# A nanobody against a DsbA-like protein

Our target is a DSBA-like thioredoxin domain-containing protein from Enterobacterales. The site takes in its Cys-Ser-Trp-Cys motif, a helix bearing aromatic and acidic side chains, and the surrounding loops.

Here is the target: MITPGADTKGALPEREKNSLVTVHYVGDPMCSWCWGIANSVRSLAQLCQQRGFQFVLTNGGLRAGGGDKWNAAFRNFLRHEWQQINLVTGQPFSYSLLELEFFNYDTEPACRAVVSASLIRPESKLHFFHETQKKFYTESADPKLPGFYQSICEESGIDFADFKKVFESRAALLETYNEFRQAREYGVNAFPSILVEKSGVMQKVITGYSSEEEILRRVLESEARIK

And here is our starting nanobody: EVQLVESGGGLVQPGGSLRLSCAASGYAFEFADMGWYRQAPGKGREFVAAIDSRGITDYADSVKGRFTISRDNSKNTVYLQMNSLRAEDTAVYYCAAWYAISGSAPYWGQGTQVTVSS

Predicted starting complex, target first:
Amino acid sequence: MITPGADTKGALPEREKNSLVTVHYVGDPMCSWCWGIANSVRSLAQLCQQRGFQFVLTNGGLRAGGGDKWNAAFRNFLRHEWQQINLVTGQPFSYSLLELEFFNYDTEPACRAVVSASLIRPESKLHFFHETQKKFYTESADPKLPGFYQSICEESGIDFADFKKVFESRAALLETYNEFRQAREYGVNAFPSILVEKSGVMQKVITGYSSEEEILRRVLESEARIK
Amino acid sequence: EVQLVESGGGLVQPGGSLRLSCAASGYAFEFADMGWYRQAPGKGREFVAAIDSRGITDYADSVKGRFTISRDNSKNTVYLQMNSLRAEDTAVYYCAAWYAISGSAPYWGQGTQVTVSS
């Protein structure tokens, strides 16, 4: 979140391109541990704004197309995982989804929704990602349905009719798969992941869950270590 | 909550074979992805092979055709059959498990030494 007046007192010279620091967050709106660190990621984005770093969110496509059998064993496994994440992080969960007899855990539509929001309003990408996570995990709603996003669009200053047109477009689908490919090009094969890029050097500093304190510390240490 | 114990390492001649085992304890092995990584002295840990919860496998280019990963869910065990071993395969081999669908951090074993030497 940009605070227009807060970073202009004693303004620093604009940095040269070669010293640009980019912090990459690679995740998926339907990745449970990505929800587990969601508040830490928002804190990380605020740190990036304060330090003049770029913050880039890339959707990874955890289960593009879905395909996991939605049987009792799988639902019990998810219940156990979500209970552990709630215990460790305090993040809230609704378990109503796990009572459904049928559900295809396809993460591509949620990723494409975040991409669609970004195509319309690039600065909304992280907020839209976060609100998609929140609605999915706390309301047990189906992110494969365009109507899922109506309230999120309203909160994001995005016209829902415009969003729906982009969400259903070939362009949004292609850009979504471009993000999946970018994640793989970064060497990311597990989510969440956080990487620091500076002077053409990219270092992965987080894979999986870490506390907010550890995330912020590792990002700052990595940035300081890279010339 | 998940614990991994590797076995089967040792000293072997070039061209020989070894079979590594990794016994897992903990819940929900059937939904875990399992993998083998290795680390030679002074180098970073590198990917060797993985097998997901559905049985789909992936291999590093350097081991394709020589190594085979497999799993036995009834024994909560993953295996790495290593054939046509070379000096450059010398490393500590680590078993890893992770729940990809939830995005868990990997669980790691303690490692087992493989030494390929004449």

All the structures and binding changes I describe are computed predictions, not observations. Numbering runs sequentially along each chain, with no antibody scheme.

At the outset, the binder's CDR1 residues Tyr27, Ala28 and Phe31 gather around the target's Phe77, joined by Tyr99 from CDR3. The binder's Ile101 nestles among the target's Arg63, Phe74, Phe77, Leu78 and Tyr105. Next to it, Ser102 hydrogen-bonds to the target's Glu81 and pairs backbone to backbone with its Ser32 and Trp33. We compare each mutant with the parent, meaning the best design so far.

## The CDR3 tip and its neighbours

The A28T+S53Q+S102N mutant seems to hurt predicted binding, so we keep the parent. In CDR2, Gln53 gains a hydrogen bond to the target's Asp68. But Thr28 and Tyr27 lose their hold on the target's Phe77, and Asn102 keeps the bond to its Glu81 while giving up the backbone pairing. Those losses may outweigh the gain.

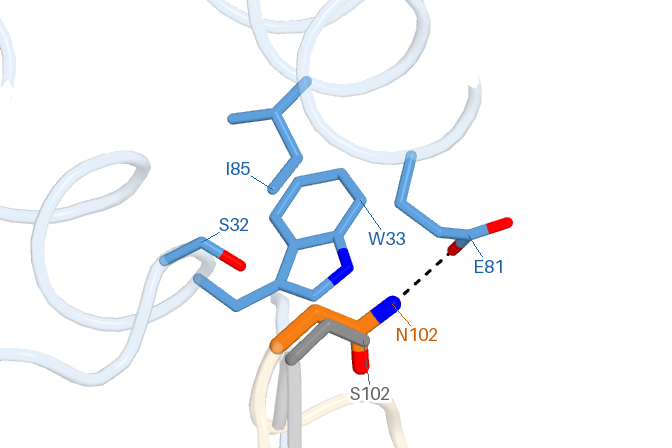
S102N is shown with the target's Ser32, Trp33 and Glu81, with the old side chain gray, the new one orange and target residues blue. In every panel, a dashed line is a polar contact in that particular model; some don't hold up in repeat predictions, and the text doesn't count them.

When Y99K+G103T+A105S goes into the parent, predicted binding declines sharply. The mutant has no reliable placement, so I have no new contacts to interpret. In the parent, Gly103 lies just against the target's Cys31, Trp33, Phe191 and Pro192. A branched threonine may not fit there, though we cannot separate the three changes.

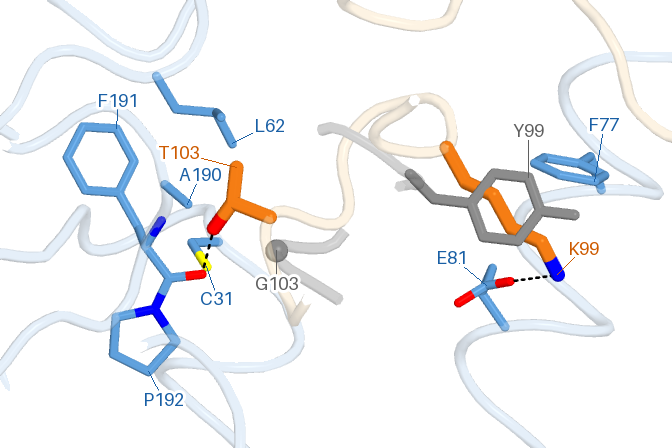
Y99K+G103T is shown with the target's Cys31, Phe77, Glu81 and Phe191.

For S53Q+S102N, predicted binding is lower. Gln53 again reaches the target's Asp68, and with Ala28 left alone, Asn102 keeps bonds to the target's Ser32, Trp33 and Glu81. The binder's Ile101 does lose the target's Phe77, but its Asp58 gains a salt bridge to the target's Arg184. The contacts don't readily explain the decline.

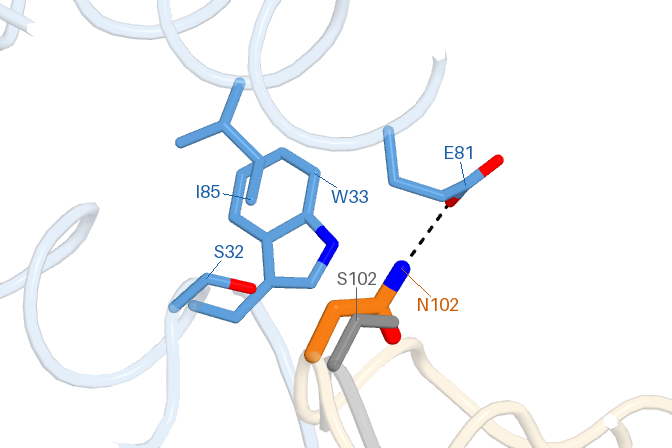
S102N appears beside the target's Ser32, Trp33, Glu81 and Ile85.

Y99I+S102E+G103N amounts to a large predicted setback, with no dependable model of the complex. Glutamate puts a negative charge where the binder's serine bonds to the target's acidic Glu81, and asparagine adds bulk in place of Gly103. Repulsion and crowding are both plausible.

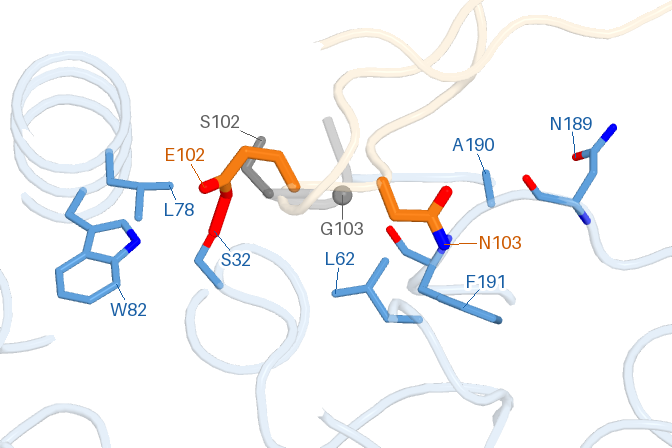
S102E+G103N is drawn with the target's Ser32, Leu62, Trp82 and Phe191.

## CDR1 and the flanks of CDR3

Now look at Y27H+A100N+S104P, where the prediction is much reduced binding. No convincing pose emerges. In the parent, Ala100 grazes the target's Leu62 and Arg63, and Ser104 brushes the target's Trp33. Proline restricts the backbone, so it may distort a loop that binds partly through backbone hydrogen bonds.

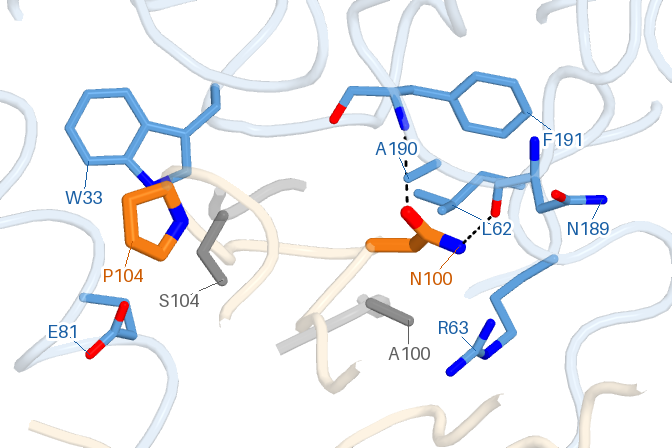
A100N+S104P is shown with the target's Trp33, Leu62 and Arg63.

Y99F+I101M+S104F is expected to impair binding severely. Yet Phe99 still rests on the target's Phe77, Met101 keeps most of isoleucine's partners, and Phe104 now lies against the target's Trp33. The binder's Tyr27 loses the target's His80, and Met101 misses its Phe77, but that hardly accounts for so large a drop. Added hydrophobic contact is no guarantee of a better design.

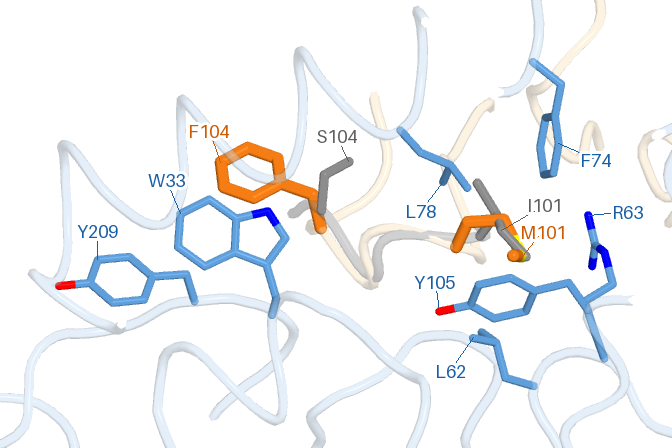
I101M+S104F appears among the target's Trp33, Arg63, Phe74, Leu78 and Tyr105.

The A28Y+S102K+G103L changes seem to hurt predicted binding badly, leaving the pose uncertain. Lysine might look like a natural partner for the target's Glu81, but all three changes put large side chains where small ones meet the target. I suspect there isn't room.

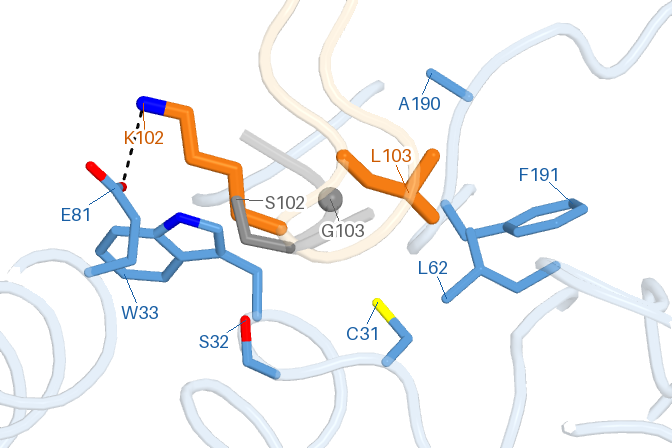
S102K+G103L is drawn with the target's Cys31, Trp33, Glu81 and Phe191.

When we introduce Y27S+F31I+A100L, computed binding falls steeply, and there is no trustworthy complex to inspect. The parent's Tyr27 leans on the target's Phe77 and His80, while Phe31 covers the target's Ala73, Phe74 and Phe77. Removing both rings may strip away useful packing, and Leu100 could also crowd CDR3.

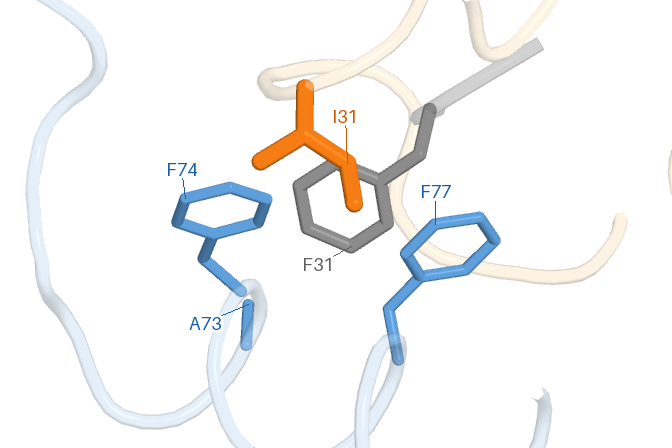
F31I is shown against the target's Ala73, Phe74 and Phe77.

## Around the target's Phe77 and Glu81

For S53Q+Y99K, predicted binding is higher, and this mutant becomes the parent. Like tyrosine, Lys99 lies against the target's Phe77, but it also forms a salt bridge with the target's Glu81. Lysine suits such a spot, with a hydrocarbon stem for the ring and a charged tip for the acid. Gln53 bonds to the target's Asp68 and the binder's Trp98 to the backbone of the target's Asn189, while Tyr27 and Ala28 in CDR1 lose their contacts.

We have seen both changes in poorer mutants, so their company evidently matters, and neither earns sole credit.

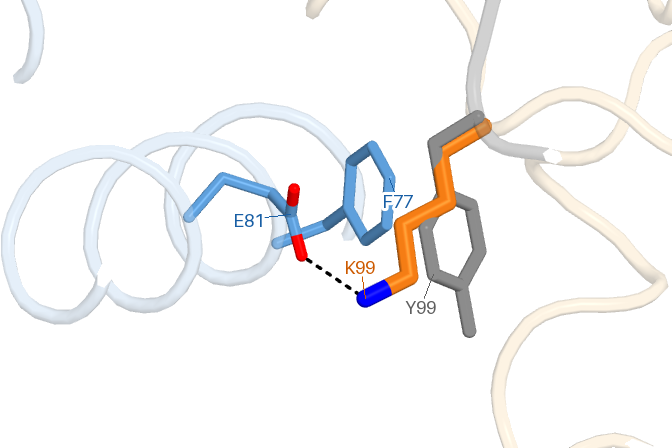
Y99K appears with the target's Phe77 and Glu81.

Y27H+A32L+S102N comes out as a predicted improvement, and we carry all three changes forward. His27 restores a ring contact with the target's Phe77, while the binder's Leu32, like the alanine before it, makes no lasting contact. Asn102 preserves the backbone bonds, adds a hydrogen bond to the target's Ser32 and rests against its Glu81. Since S102N also appears in two setbacks, any benefit may depend on its surroundings, perhaps on Lys99.

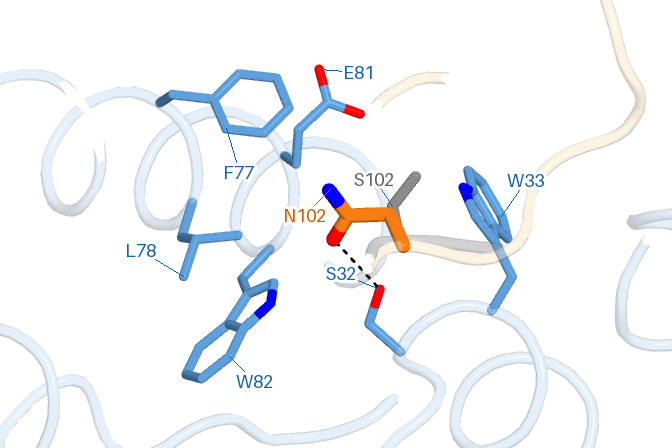
S102N is drawn with the target's Ser32, Trp33, Glu81 and Trp82.

Turning to F31Y+N102Y+P106T, the prediction is far weaker binding than the new parent's. The pose is unresolved. Tyrosine may be too large for the place Asn102 occupies between the target's Ser32, Trp33 and Glu81, and losing Pro106 may loosen CDR3.

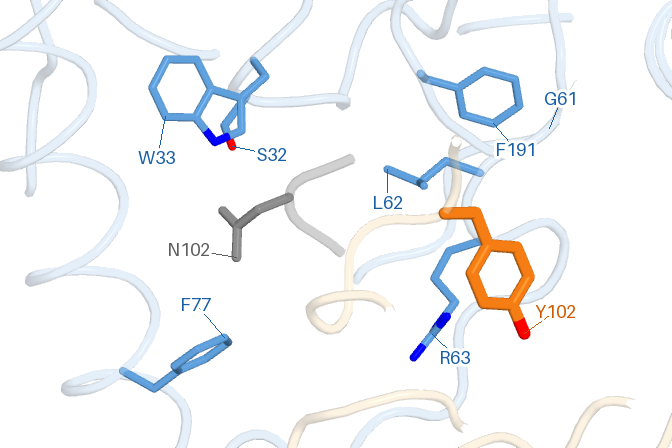
N102Y is laid onto the parent's pose near the target's Ser32, Trp33, Leu62 and Phe77.

I101M+N102S+A105P probably impairs binding greatly, going by the prediction. Met101 trades the target's Asp68 for Leu78, and Pro105 spreads from the target's Thr207 onto Ala190 and Gly208. Ser102, however, loses the hydrogen bonds that asparagine makes, and Lys99 sits less snugly against the target's Glu81. The loop may be gaining contact on one side at the expense of its tip.

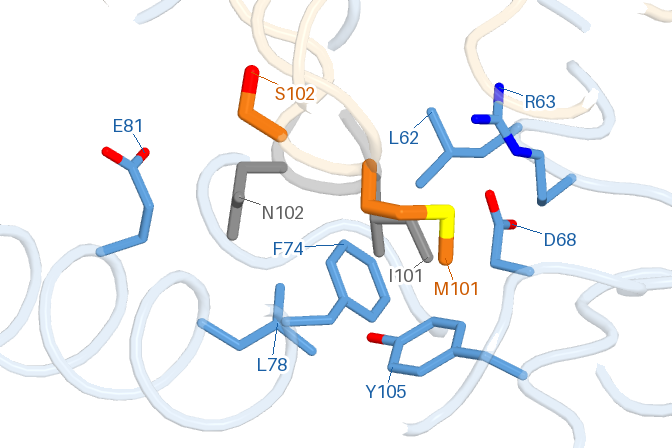
I101M+N102S appears among the target's Arg63, Phe74, Leu78, Glu81 and Tyr105.

## Around the target's Arg63 and Asp68

The R54N+K99E pair seems to do great harm to modelled binding. Asn54 removes a positive charge near the target's Arg63 and hydrogen-bonds to its Gly67 backbone and Asp68, which looks reasonable. Glu99, though, replaces the salt bridge to the target's Glu81 with two neighbouring negative charges. That reversal is the likelier cause.

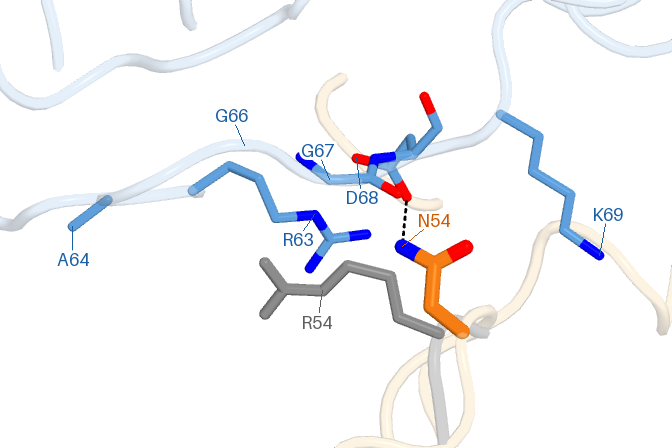
R54N is shown with the target's Arg63, Gly66, Gly67 and Asp68.

When D33F+I101P+G103Q enters the parent, predicted binding drops a long way, with no credible pose. The binder gives up Asp33, which in this parent forms a salt bridge with the target's Arg63. It also swaps the well-packed Ile101 for proline and enlarges Gly103. Any of these could be responsible.

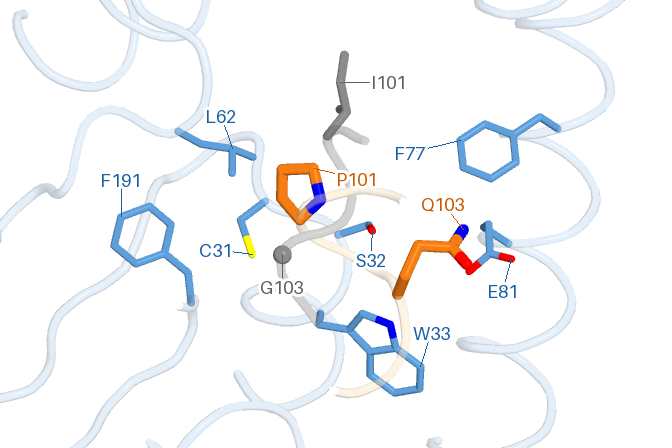
I101P+G103Q is laid onto the parent's pose beside the target's Cys31, Trp33, Phe77 and Phe191.

For D52L+Q53L+S104G, expected binding is much lower, and the mutant cannot be placed with confidence. Leucine's side chain cannot reproduce Gln53's hydrogen bond to the target's Asp68, and two greasy residues probably suit this charged loop poorly. Gly104 may also make CDR3 too flexible.

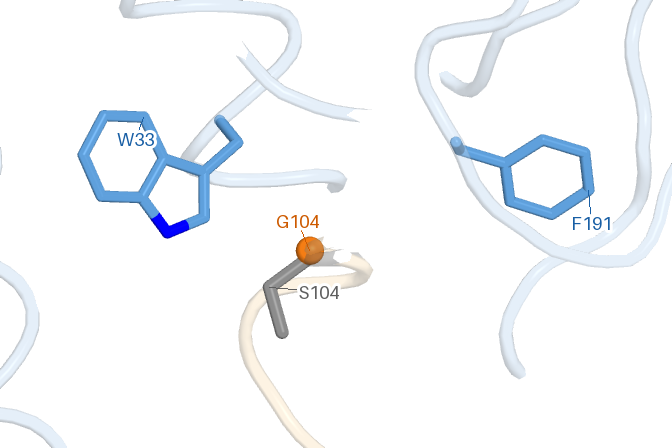
S104G is laid onto the parent's pose with the target's Trp33 and Phe191.

## The whole interface

The best design carries Y27H+A32L+S53Q+Y99K+S102N. It is predicted to bind far better than the start, with moderate confidence in the modelled interface.

Its sequence is: EVQLVESGGGLVQPGGSLRLSCAASGHAFEFLDMGWYRQAPGKGREFVAAIDQRGITDYADSVKGRFTISRDNSKNTVYLQMNSLRAEDTAVYYCAAWKAINGSAPYWGQGTQVTVSS

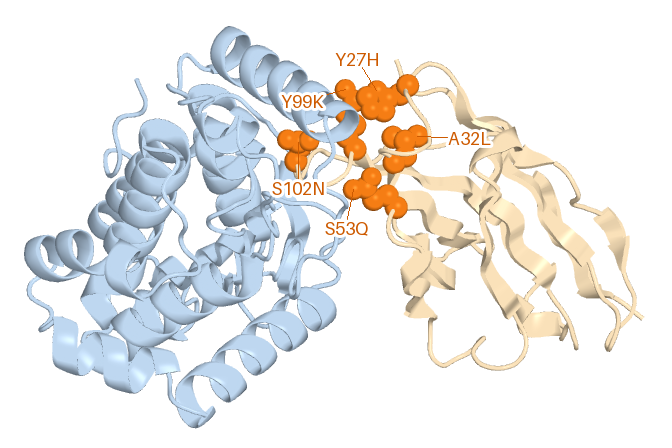
The final complex shows the target in pale blue, the binder in pale orange and the side chains that differ from the start as orange spheres.

So what does this target want? The changes come in groups, so lessons about single positions are inferences. In CDR3, the predictions favor lysine at 99 against the target's Phe77 and Glu81, isoleucine at 101 against its Phe74 and Tyr105, and a compact polar residue at 102 that preserves backbone bonds to its Ser32 and Trp33. They favor rings at binder positions 27 and 31 beside the target's Phe77. Around that core they favor polar partners: the binder's Asp33, Gln53 and Asp58 meet the target's Arg63, Asp68 and Arg184, respectively.

They disfavor mutants with acids at binder positions 99 or 102, bulk at 102, methionine or proline at 101, or leucines at 52 and 53. And they favor keeping the binder's Gly103 and Ser104: both touch the target only lightly, yet every mutant that replaces either fares far worse.